A phenylalanine on an exposed loop, with a glycine right behind it, is the landmark of this site: a greasy ring offered to whatever docks there. It belongs to a nuclear transport factor 2 family protein from Hyphobacterium, and the sequence shown may be one domain of it. The binder is a 90-residue minibinder built from four helices.

Target sequence: MKLLFSGLLFCLGCLWADTLAQDSTPSRQIADAWLTAYQAQDFDAARGLLTHESVFIDPTSFGRENFGEPINWTGADAIISGISSWGLAGAEYSFDRVYESPGRVIYDGSVLVTYQNGARYDFPIITIVTVADGHLVEHRDYTDFDGAVRLESN

Starting binder sequence: SELERKREVLELAKEVARIMEEFIEEDPDGDSNELLDELEANDPSSIGILGSLGNGPNLPDDRDELREVYEKFAEMVDDFEDEVEEEEED

Here is the predicted structure of the unmutated complex.
């Protein structure tokens, strides 16, 4: 009997990520590693992929950090401090499409954000990850904040 | 313009502060999910404005703690209003 519907889905998620990394271009592998660390709020892994020149930006985040200023962080310390300030328990991307080219991956879909208090929001999003020399150059979000859907808490 | 954009953000921030204050005063048994519901019903962008606190929708259920969060937010809004008013005078 096939185990199509059980905890293998969770394990398949992990296994599929590993399989994709093995079959992916070097740029895709680094971009996927970054996004995995970001989703897990794994700041040790994330810091290992960041430099002092890495950028995290969301031009659509108007009114998020300093009233009327979009997210635009440069350097590992600023990026980790900024992400950790959101108080997330985690983030889960769902991809409709993934486009890749040398040094850049575009993740088109949505992100389900879970806050530490259990609040959950699903944001339509395009995330563009630029990588070079084994590290993150830029994480760029275009987030549909008006299209966000609050889900039932866990 | 940048100033018009700041005015729009200021007006939303003031509305968020007003809703938080009313909730604290008039709904003593409500929890943070009920406050989030009221904010989003007023304007979907209200969650974005809460990001200015640096912990987003992680609002405490305890009323003394929630009032402290509200007071911090209201002070930030007042400071931002002063900035906008100074720019208008130029």
């Amino acid at each position: 009997m096939k185990l199509l519907f059980s905890g293998l889905l969770f394990c398949l998620g992990c296994l599929w990520a590993d399989t994709l990394a093995q079959d992916s271009t070097p740029s895709r592998q680094i971009a996927d590693a970054w996004l995995t660390a970001y989703q897990a709020q794994d700041f040790d892994a994330a810091r290992g992929l960041l430099t002092h020149e890495s950028v995290f930006i969301d031009p659509t985040s108007f009114g998020r950090e300093n009233f009327g200023e979009p997210i635009n962080w440069t350097g590992a310390d600023a990026i980790i401090s900024g992400i950790s300030s959101w108080g997330l328990a985690g983030a889960e991307y769902s991809f409709d499409r993934v486009y890749e080219s040398p040094g850049r991956v575009i993740y088109d879909g949505s992100v389900l954000v879970t806050y530490q208090n259990g609040a959950r929001y699903d944001f339509p999003i395009i995330t563009i990850v630029t990588v070079a020399d084994g590290h993150l150059v830029e994480h760029r979000d275009y987030t549909d904040f008006d299209g966000a859907v609050r889900l039932e808490s866990n | 313009s940048e100033l018009e954009r700041k005015r729009e953000v200021l007006e939303l921030a003031k509305e968020v502060a007003r809703i938080m204050e009313e909730f604290i005063e008039e709904d003593p048994d409500g929890d943070s999910n009920e406050l989030l519901d009221e904010l989003e019903a007023n304007d979907p962008s209200s969650i974005g404005i809460l990001g200015s606190l640096g912990n987003g929708p992680n609002l405490p259920d305890d009323r003394d703690e929630l009032r402290e969060v509200y007071e911090k937010f209201a002070e930030m809004v007042d400071d931002f209003e002063d900035e906008v008013e100074e720019e208008e005078e130029d």

The landmark is the target's Phe67. In the starting model, the binder's Val9, Ala13, Ser52, Phe73, Met76 and Phe80 all pack against it. Elsewhere, the binder's Asp37 and Glu40 form salt bridges with the target's Arg150, while Pro57 and Asn58, on a binder loop, sit against the target's Tyr115 and Asn117.

Each step below makes one or more swaps in the parent, meaning the best design so far. Every structure, gain, loss and tie described here is a computed estimate, not a laboratory measurement.

What happens when valine 77 to tyrosine puts an aromatic ring at the rim of the Phe67 contact? Val77 is on the binder's helix 4 and only grazes the target's Phe67.

Result: the variant is level with the parent by the score, so the starting design stays the parent. Tyr77 still only grazes Phe67, though the binder's Lys6 now packs on the target's Phe62. The larger ring probably changes little because it finds no firmer hold.

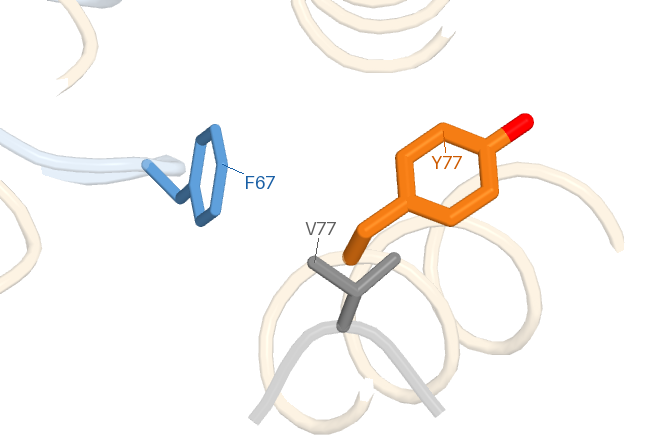
Valine 77 to tyrosine beside the target's Phe67, with the old side chain in gray, the new one in orange and the target in blue. In every panel, a dashed line is a polar contact in that particular model; some don't hold up in repeat predictions, and the text doesn't count them.

Can a stiffer residue serve in the binder's loop? The swap is asparagine 55 to proline. Asn55 makes slight contact with the target's Ser85, Trp86 and Gly87.

Result: the variant is superior by the score and becomes the parent. Pro55 lightly touches the target's Trp86 and Tyr115, and nearby the backbone of the binder's Leu59 gains a hydrogen bond to Asn117. Proline restricts the backbone, which may help hold the loop in a shape that suits binding.

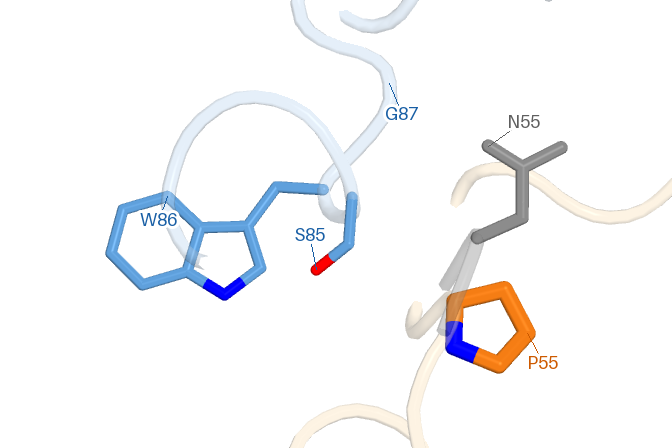
Asparagine 55 to proline, near the target's Ser85, Trp86 and Gly87.

What if two polar residues change together, lysine 6 to serine and asparagine 58 to methionine? Lys6, on helix 1, has no steady target contact. Asn58, in the loop, packs on the target's Gly87 and Tyr115, and its side chain hydrogen-bonds to the backbone of Asn117.

Result: the pair is far inferior by the score, and the parent stays. The model no longer places the binder with confidence, so there are no new contacts to read. Methionine cannot replace asparagine's hydrogen bond, which may matter, but this step cannot separate the two swaps.

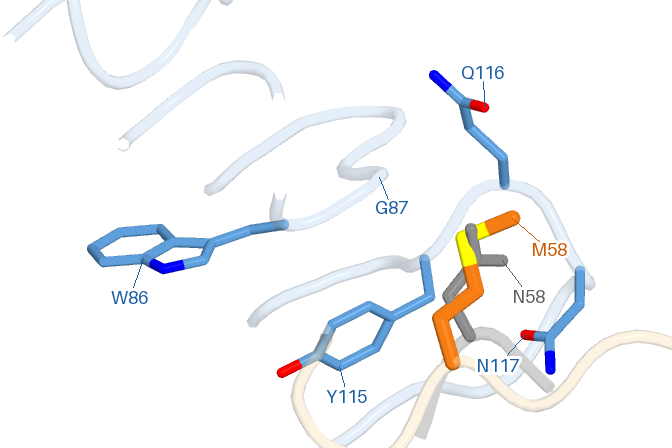
Asparagine 58 to methionine, near the target's Trp86, Gly87, Tyr115, Gln116 and Asn117.

Would a long, charged side chain find a partner from helix 3? The swap is leucine 53 to arginine, at a position with no steady contact to the target.

Result: the variant is inferior by the score, and the parent stays. Arg53 does reach the target, packing on Gly68 and Glu69. An arginine near a glutamate should be welcome, so the contacts do not explain the loss.

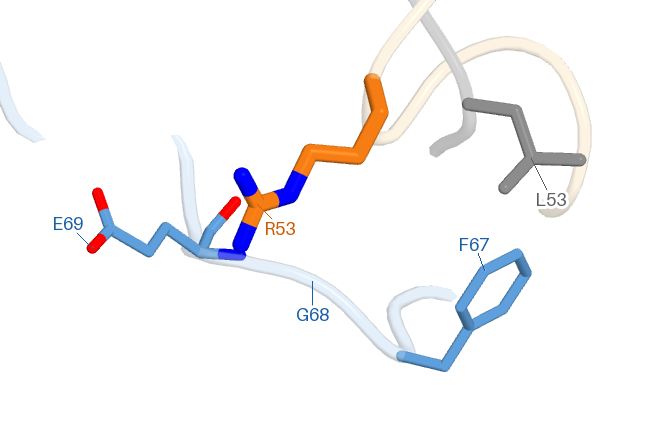
Leucine 53 to arginine, near the target's Phe67, Gly68 and Glu69.

How does the binder take lysine 6 to tyrosine together with leucine 36 to lysine? Lys6 still lacks a steady contact, while Leu36, on helix 2, packs on the target's Arg150.

Result: the double variant is far inferior by the score; the parent is unchanged. No dependable docked arrangement comes out of the prediction. Lysine 36 would bring positive charge toward an arginine, a plausible source of repulsion, though the tyrosine could equally be involved.

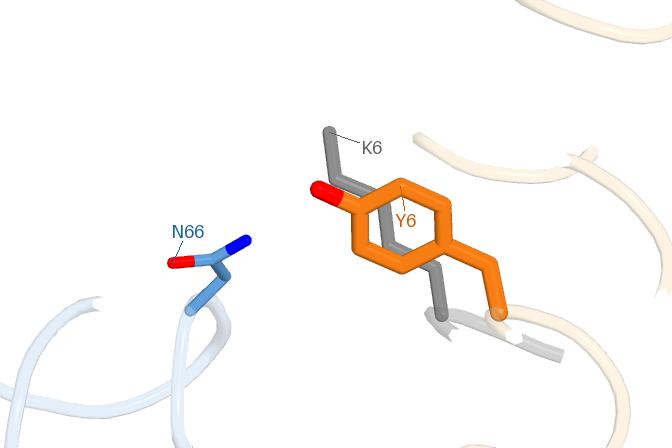
Lysine 6 to tyrosine, laid onto the parent's pose near the target's Asn66.

Can three swaps reshape both helix 1 and the loop: arginine 5 to glutamate, lysine 6 to arginine and leucine 59 to tyrosine? Arg5 brushes the target's Gly63 and Arg64, Lys6 has no steady contact, and Leu59 offers a backbone hydrogen bond to Asn117.

Result: far inferior by the score, so the parent carries on. The predicted complex loses its definition, leaving no contacts to interpret. Glutamate reverses the charge at position 5, but with three changes at once the cause stays open.

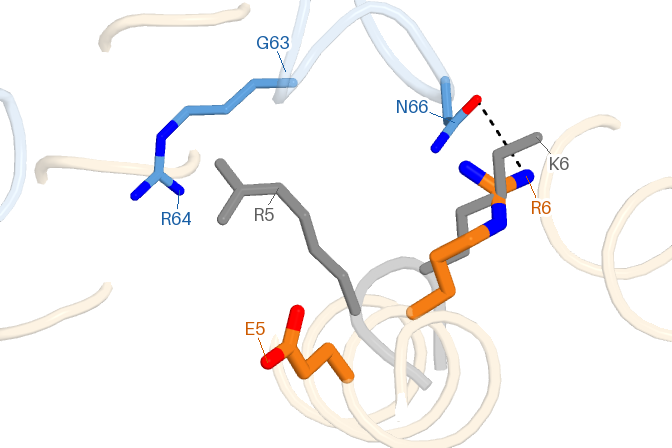
Arginine 5 to glutamate and lysine 6 to arginine, near the target's Gly63, Arg64 and Asn66.

What does asparagine 58 to methionine do by itself? In the parent, Asn58 packs on the target's Gly87 and Tyr115 and uses its side chain to hydrogen-bond to the backbone of Asn117.

Result: this single swap is far inferior by the score, and the parent remains. Again the model cannot settle the binder on the target. Methionine has comparable reach but no hydrogen-bonding amide, so the lost polarity is a likely reason. Whatever serine 6 added earlier, methionine 58 alone is enough for a large predicted loss.

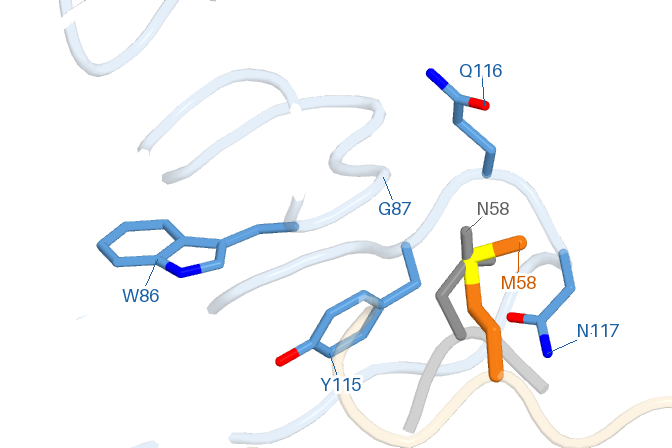
Asparagine 58 to methionine as a single swap, with the target's Trp86, Gly87, Tyr115, Gln116 and Asn117.

Could the neighboring loop position accept a charge? The swap is proline 57 to glutamate. Pro57 packs on the target's Tyr115 and Tyr121, and its backbone hydrogen-bonds to Asn117.

Result: the variant is far inferior by the score and is not carried forward. The computed pose becomes unreliable. Glutamate is charged and flexible where proline is compact and nonpolar, probably a poor exchange against two tyrosine rings.

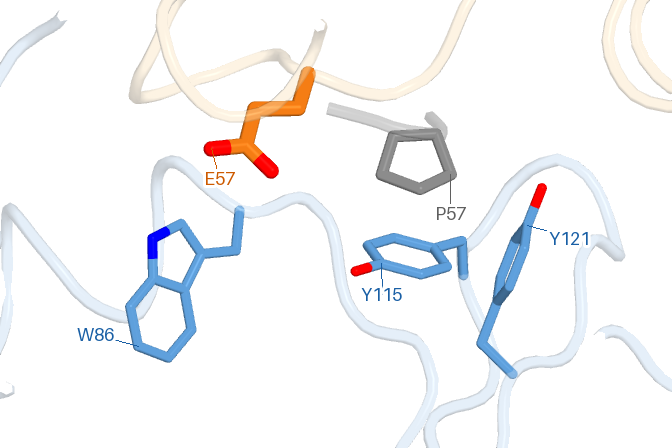
Proline 57 to glutamate, laid onto the parent's pose near the target's Trp86, Tyr115 and Tyr121.

Is a smaller polar residue enough at the next position? Asparagine 58 to serine keeps a hydrogen-bonding group but shortens the side chain. The old residue's contacts are those already described, with Gly87, Tyr115 and the backbone of Asn117.

Result: serine is far inferior by the score, and the parent holds its place. The prediction offers no firm binding arrangement. Since serine is polar too, polarity alone does not seem sufficient; its shorter reach may be the problem.

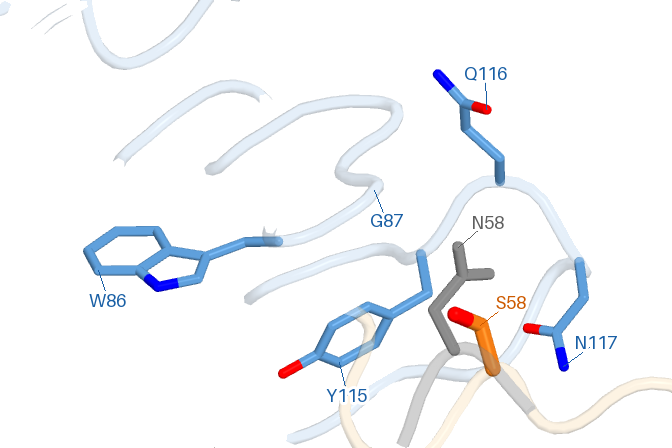
Asparagine 58 to serine, with the target's Trp86, Gly87, Tyr115, Gln116 and Asn117.

What follows from leucine 12 to lysine, leucine 53 to glycine and leucine 59 to valine together? Leu12, on helix 1, skims the target's Arg64; Leu53 has no steady contact; Leu59 contributes its backbone hydrogen bond to Asn117.

Result: the trio is far inferior by the score, and the parent stands. Val59 keeps the backbone bond, while Lys12 and Gly53 make no steady contact. Elsewhere, backbone hydrogen bonds from the binder's Asn33 to Arg150 and from Pro57 to Asn117 disappear. Glycine tends to loosen helices, which may contribute, but the swaps are not separated.

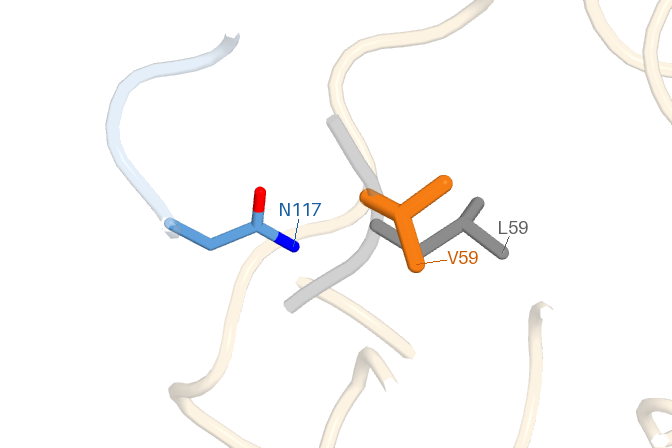
Leucine 59 to valine, near the target's Asn117.

Can the start of helix 3 carry more bulk? This step combines arginine 5 to lysine, isoleucine 47 to valine and glycine 48 to phenylalanine. Arg5 grazes the target's Gly63 and Arg64, Ile47 packs on Tyr121, and Gly48 lightly touches Arg64 and Glu65.

Result: the triple variant is superior by the score and becomes the parent. Phe48 packs on the target's Arg64, Tyr121, Phe123, Phe145 and Ala148. Val47 stays on Tyr121, while Lys5 and the binder's Val9 pack on Phe62. Phenylalanine's large nonpolar ring plausibly suits that aromatic patch, although the gain belongs to the set.

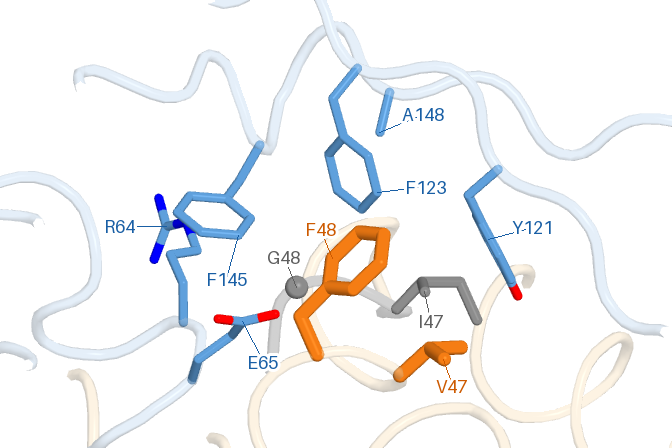
Isoleucine 47 to valine and glycine 48 to phenylalanine, near the target's Arg64, Glu65, Tyr121, Phe123, Phe145 and Ala148.

Does another glycine on helix 3 offer the same opportunity? The swap is glycine 51 to isoleucine; Gly51 barely meets the target's Glu65.

Result: the variant is inferior by the score, so the parent remains. Ile51 packs on the target's Phe123 and Phe145, but the whole pose shifts. The binder's Ser32 and Asn33 gain hydrogen bonds to Asn117 and Leu53 reaches Phe67, while Val9 leaves Phe62 and Gly63 and Glu40 loses its salt bridge with Arg150. Isoleucine's bulk probably forces the helix to move.

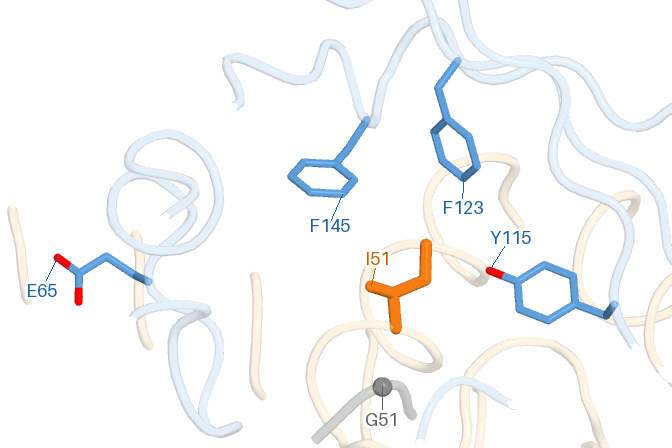
Glycine 51 to isoleucine, near the target's Glu65, Tyr115, Phe123 and Phe145.

How do three modest changes combine: valine 47 to alanine, asparagine 58 to glutamine and phenylalanine 80 to tyrosine? Val47 packs on the target's Tyr121. Asn58 packs on Tyr115 and Asn117 and hydrogen-bonds to the latter's backbone. Phe80, on helix 4, packs on Phe67 and Gly68.

Result: far inferior by the score; the parent is kept. Ala47 only skims Tyr121, Gln58 packs on Asn117 without the hydrogen bond, and Tyr80 retains Phe67 alone. Hydrogen bonds from the binder's Ser45, Ser52 and Leu59 also vanish. Alanine's smaller surface may weaken the Tyr121 contact, but no single swap can be blamed.

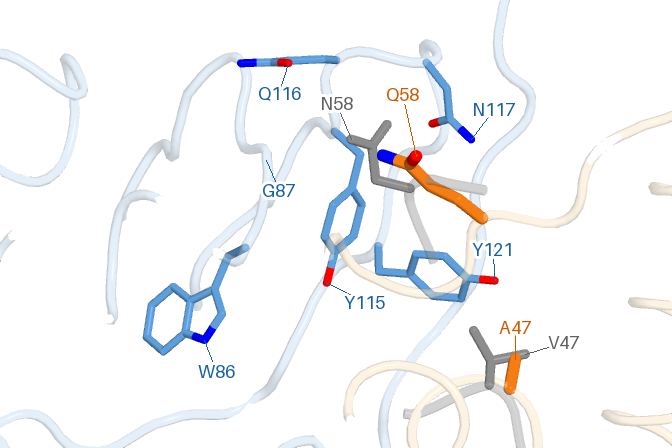
Valine 47 to alanine and asparagine 58 to glutamine, near the target's Trp86, Gly87, Tyr115, Gln116, Asn117 and Tyr121.

What if glutamate 40 to isoleucine, phenylalanine 48 to tyrosine and proline 57 to phenylalanine arrive together? Glu40 forms a salt bridge with the target's Arg150 and a hydrogen bond to Tyr121. Phe48 fills the aromatic patch, and Pro57 packs on Tyr115 and Tyr121 while its backbone bonds to Asn117.

Result: the combination is far inferior by the score and is dropped. No credible placement emerges. Isoleucine cannot pair with Arg150's charge, one likely cost among three that remain entangled.

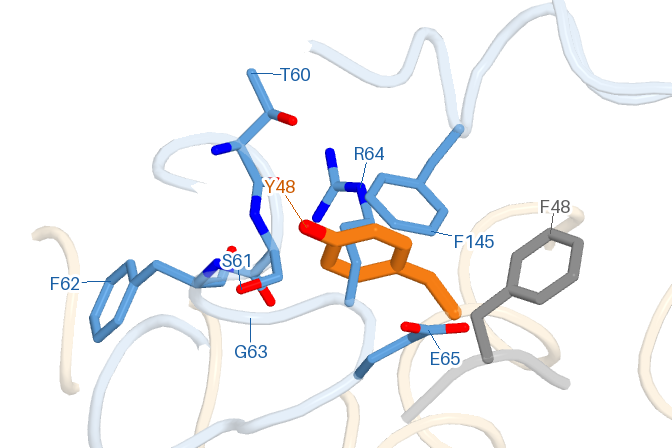
Phenylalanine 48 to tyrosine, laid onto the parent's pose near the target's Phe62, Gly63, Arg64, Glu65 and Phe145.

Can serine 45 to valine and leucine 59 to lysine be tolerated as a pair? Ser45, on helix 3, hydrogen-bonds to the target's Arg64 and Asp146; Leu59 supplies its backbone bond to Asn117.

Result: the pair is far inferior by the score, leaving the parent in place. The modelled interface is too uncertain to read. Valine's side chain cannot hydrogen-bond with those charged neighbors, a possible reason, but lysine 59 is not ruled out.

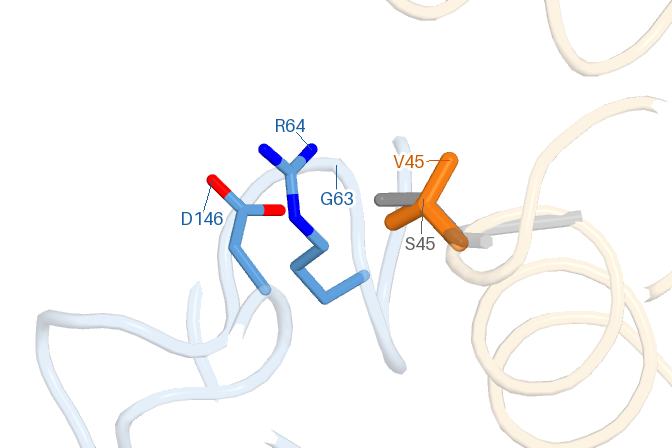
Serine 45 to valine, laid onto the parent's pose near the target's Gly63, Arg64 and Asp146.

Does helix 3 benefit from fewer polar side chains? The swaps are serine 46 to alanine and serine 52 to valine. Ser46 has no steady target contact. Ser52 packs on Phe67, hydrogen-bonds to that residue's backbone, and shares a backbone-to-backbone bond with Glu65.

Result: the pair is superior by the score and becomes the parent. Val52 packs on the target's Phe62, Phe67 and Gly68, and the binder's Phe80 gains Asn66. In exchange, Val9 leaves Phe62 and Gly63, and Ile49 loses a backbone bond with Arg64. Valine's nonpolar surface probably suits the phenylalanines better than serine, though alanine 46 may also help.

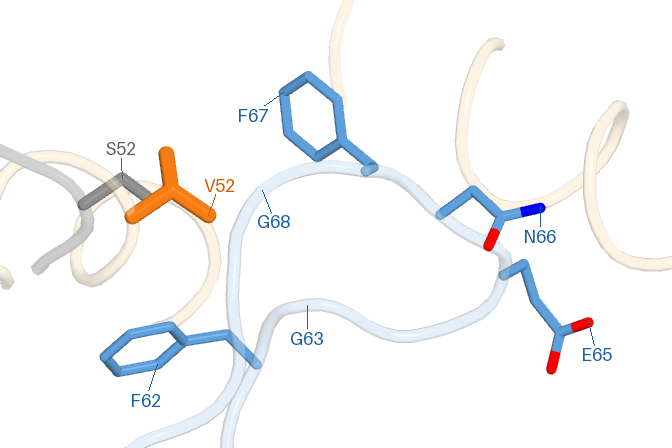
Serine 52 to valine, near the target's Phe62, Gly63, Glu65, Asn66, Phe67 and Gly68.

That last parent is the overall best, and it is far superior to the starting design by the score. It carries asparagine 55 to proline, arginine 5 to lysine, isoleucine 47 to valine, glycine 48 to phenylalanine, serine 46 to alanine and serine 52 to valine.

Final binder sequence: SELEKKREVLELAKEVARIMEEFIEEDPDGDSNELLDELEANDPSAVFILGVLGPGPNLPDDRDELREVYEKFAEMVDDFEDEVEEEEED

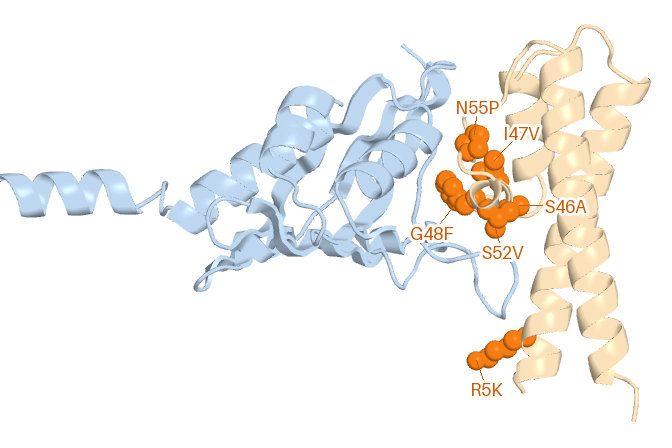
The whole final complex, with the target in pale blue, the binder in pale orange and the side chains that differ from the start as orange spheres.

What does this target want from a binder? The predictions favor a nonpolar cradle around the target's Phe67, built here by the binder's Val9, Ala13, Ile49, Val52, Phe73, Met76, Val77 and Phe80. Position 77 accepts valine or tyrosine about equally. The aromatic patch of Tyr121, Phe123 and Phe145 appears to favor phenylalanine at binder position 48, though that swap was never tested alone.

The loop is the most exacting part. Asparagine at 58 is favored for both reach and hydrogen bonding: methionine and serine each fail badly in the predictions on their own, and glutamine does so in company. Proline is favored at 57 over glutamate, and proline at 55 over asparagine. Leu59 helps through its backbone, but its replacements came only in mixed sets.

Near the target's Arg150, the models favor acids at binder positions 37 and 40, with leucine at 36; Ser45 offers a hydrogen bond to Asp146. The evidence for keeping 36, 40 and 45 comes from combinations, and 37 was never varied. The clearer cautions are against arginine at 53 and isoleucine at 51, where new contacts come with a lower computed standing. Touching more of the target is not, by itself, a better fit.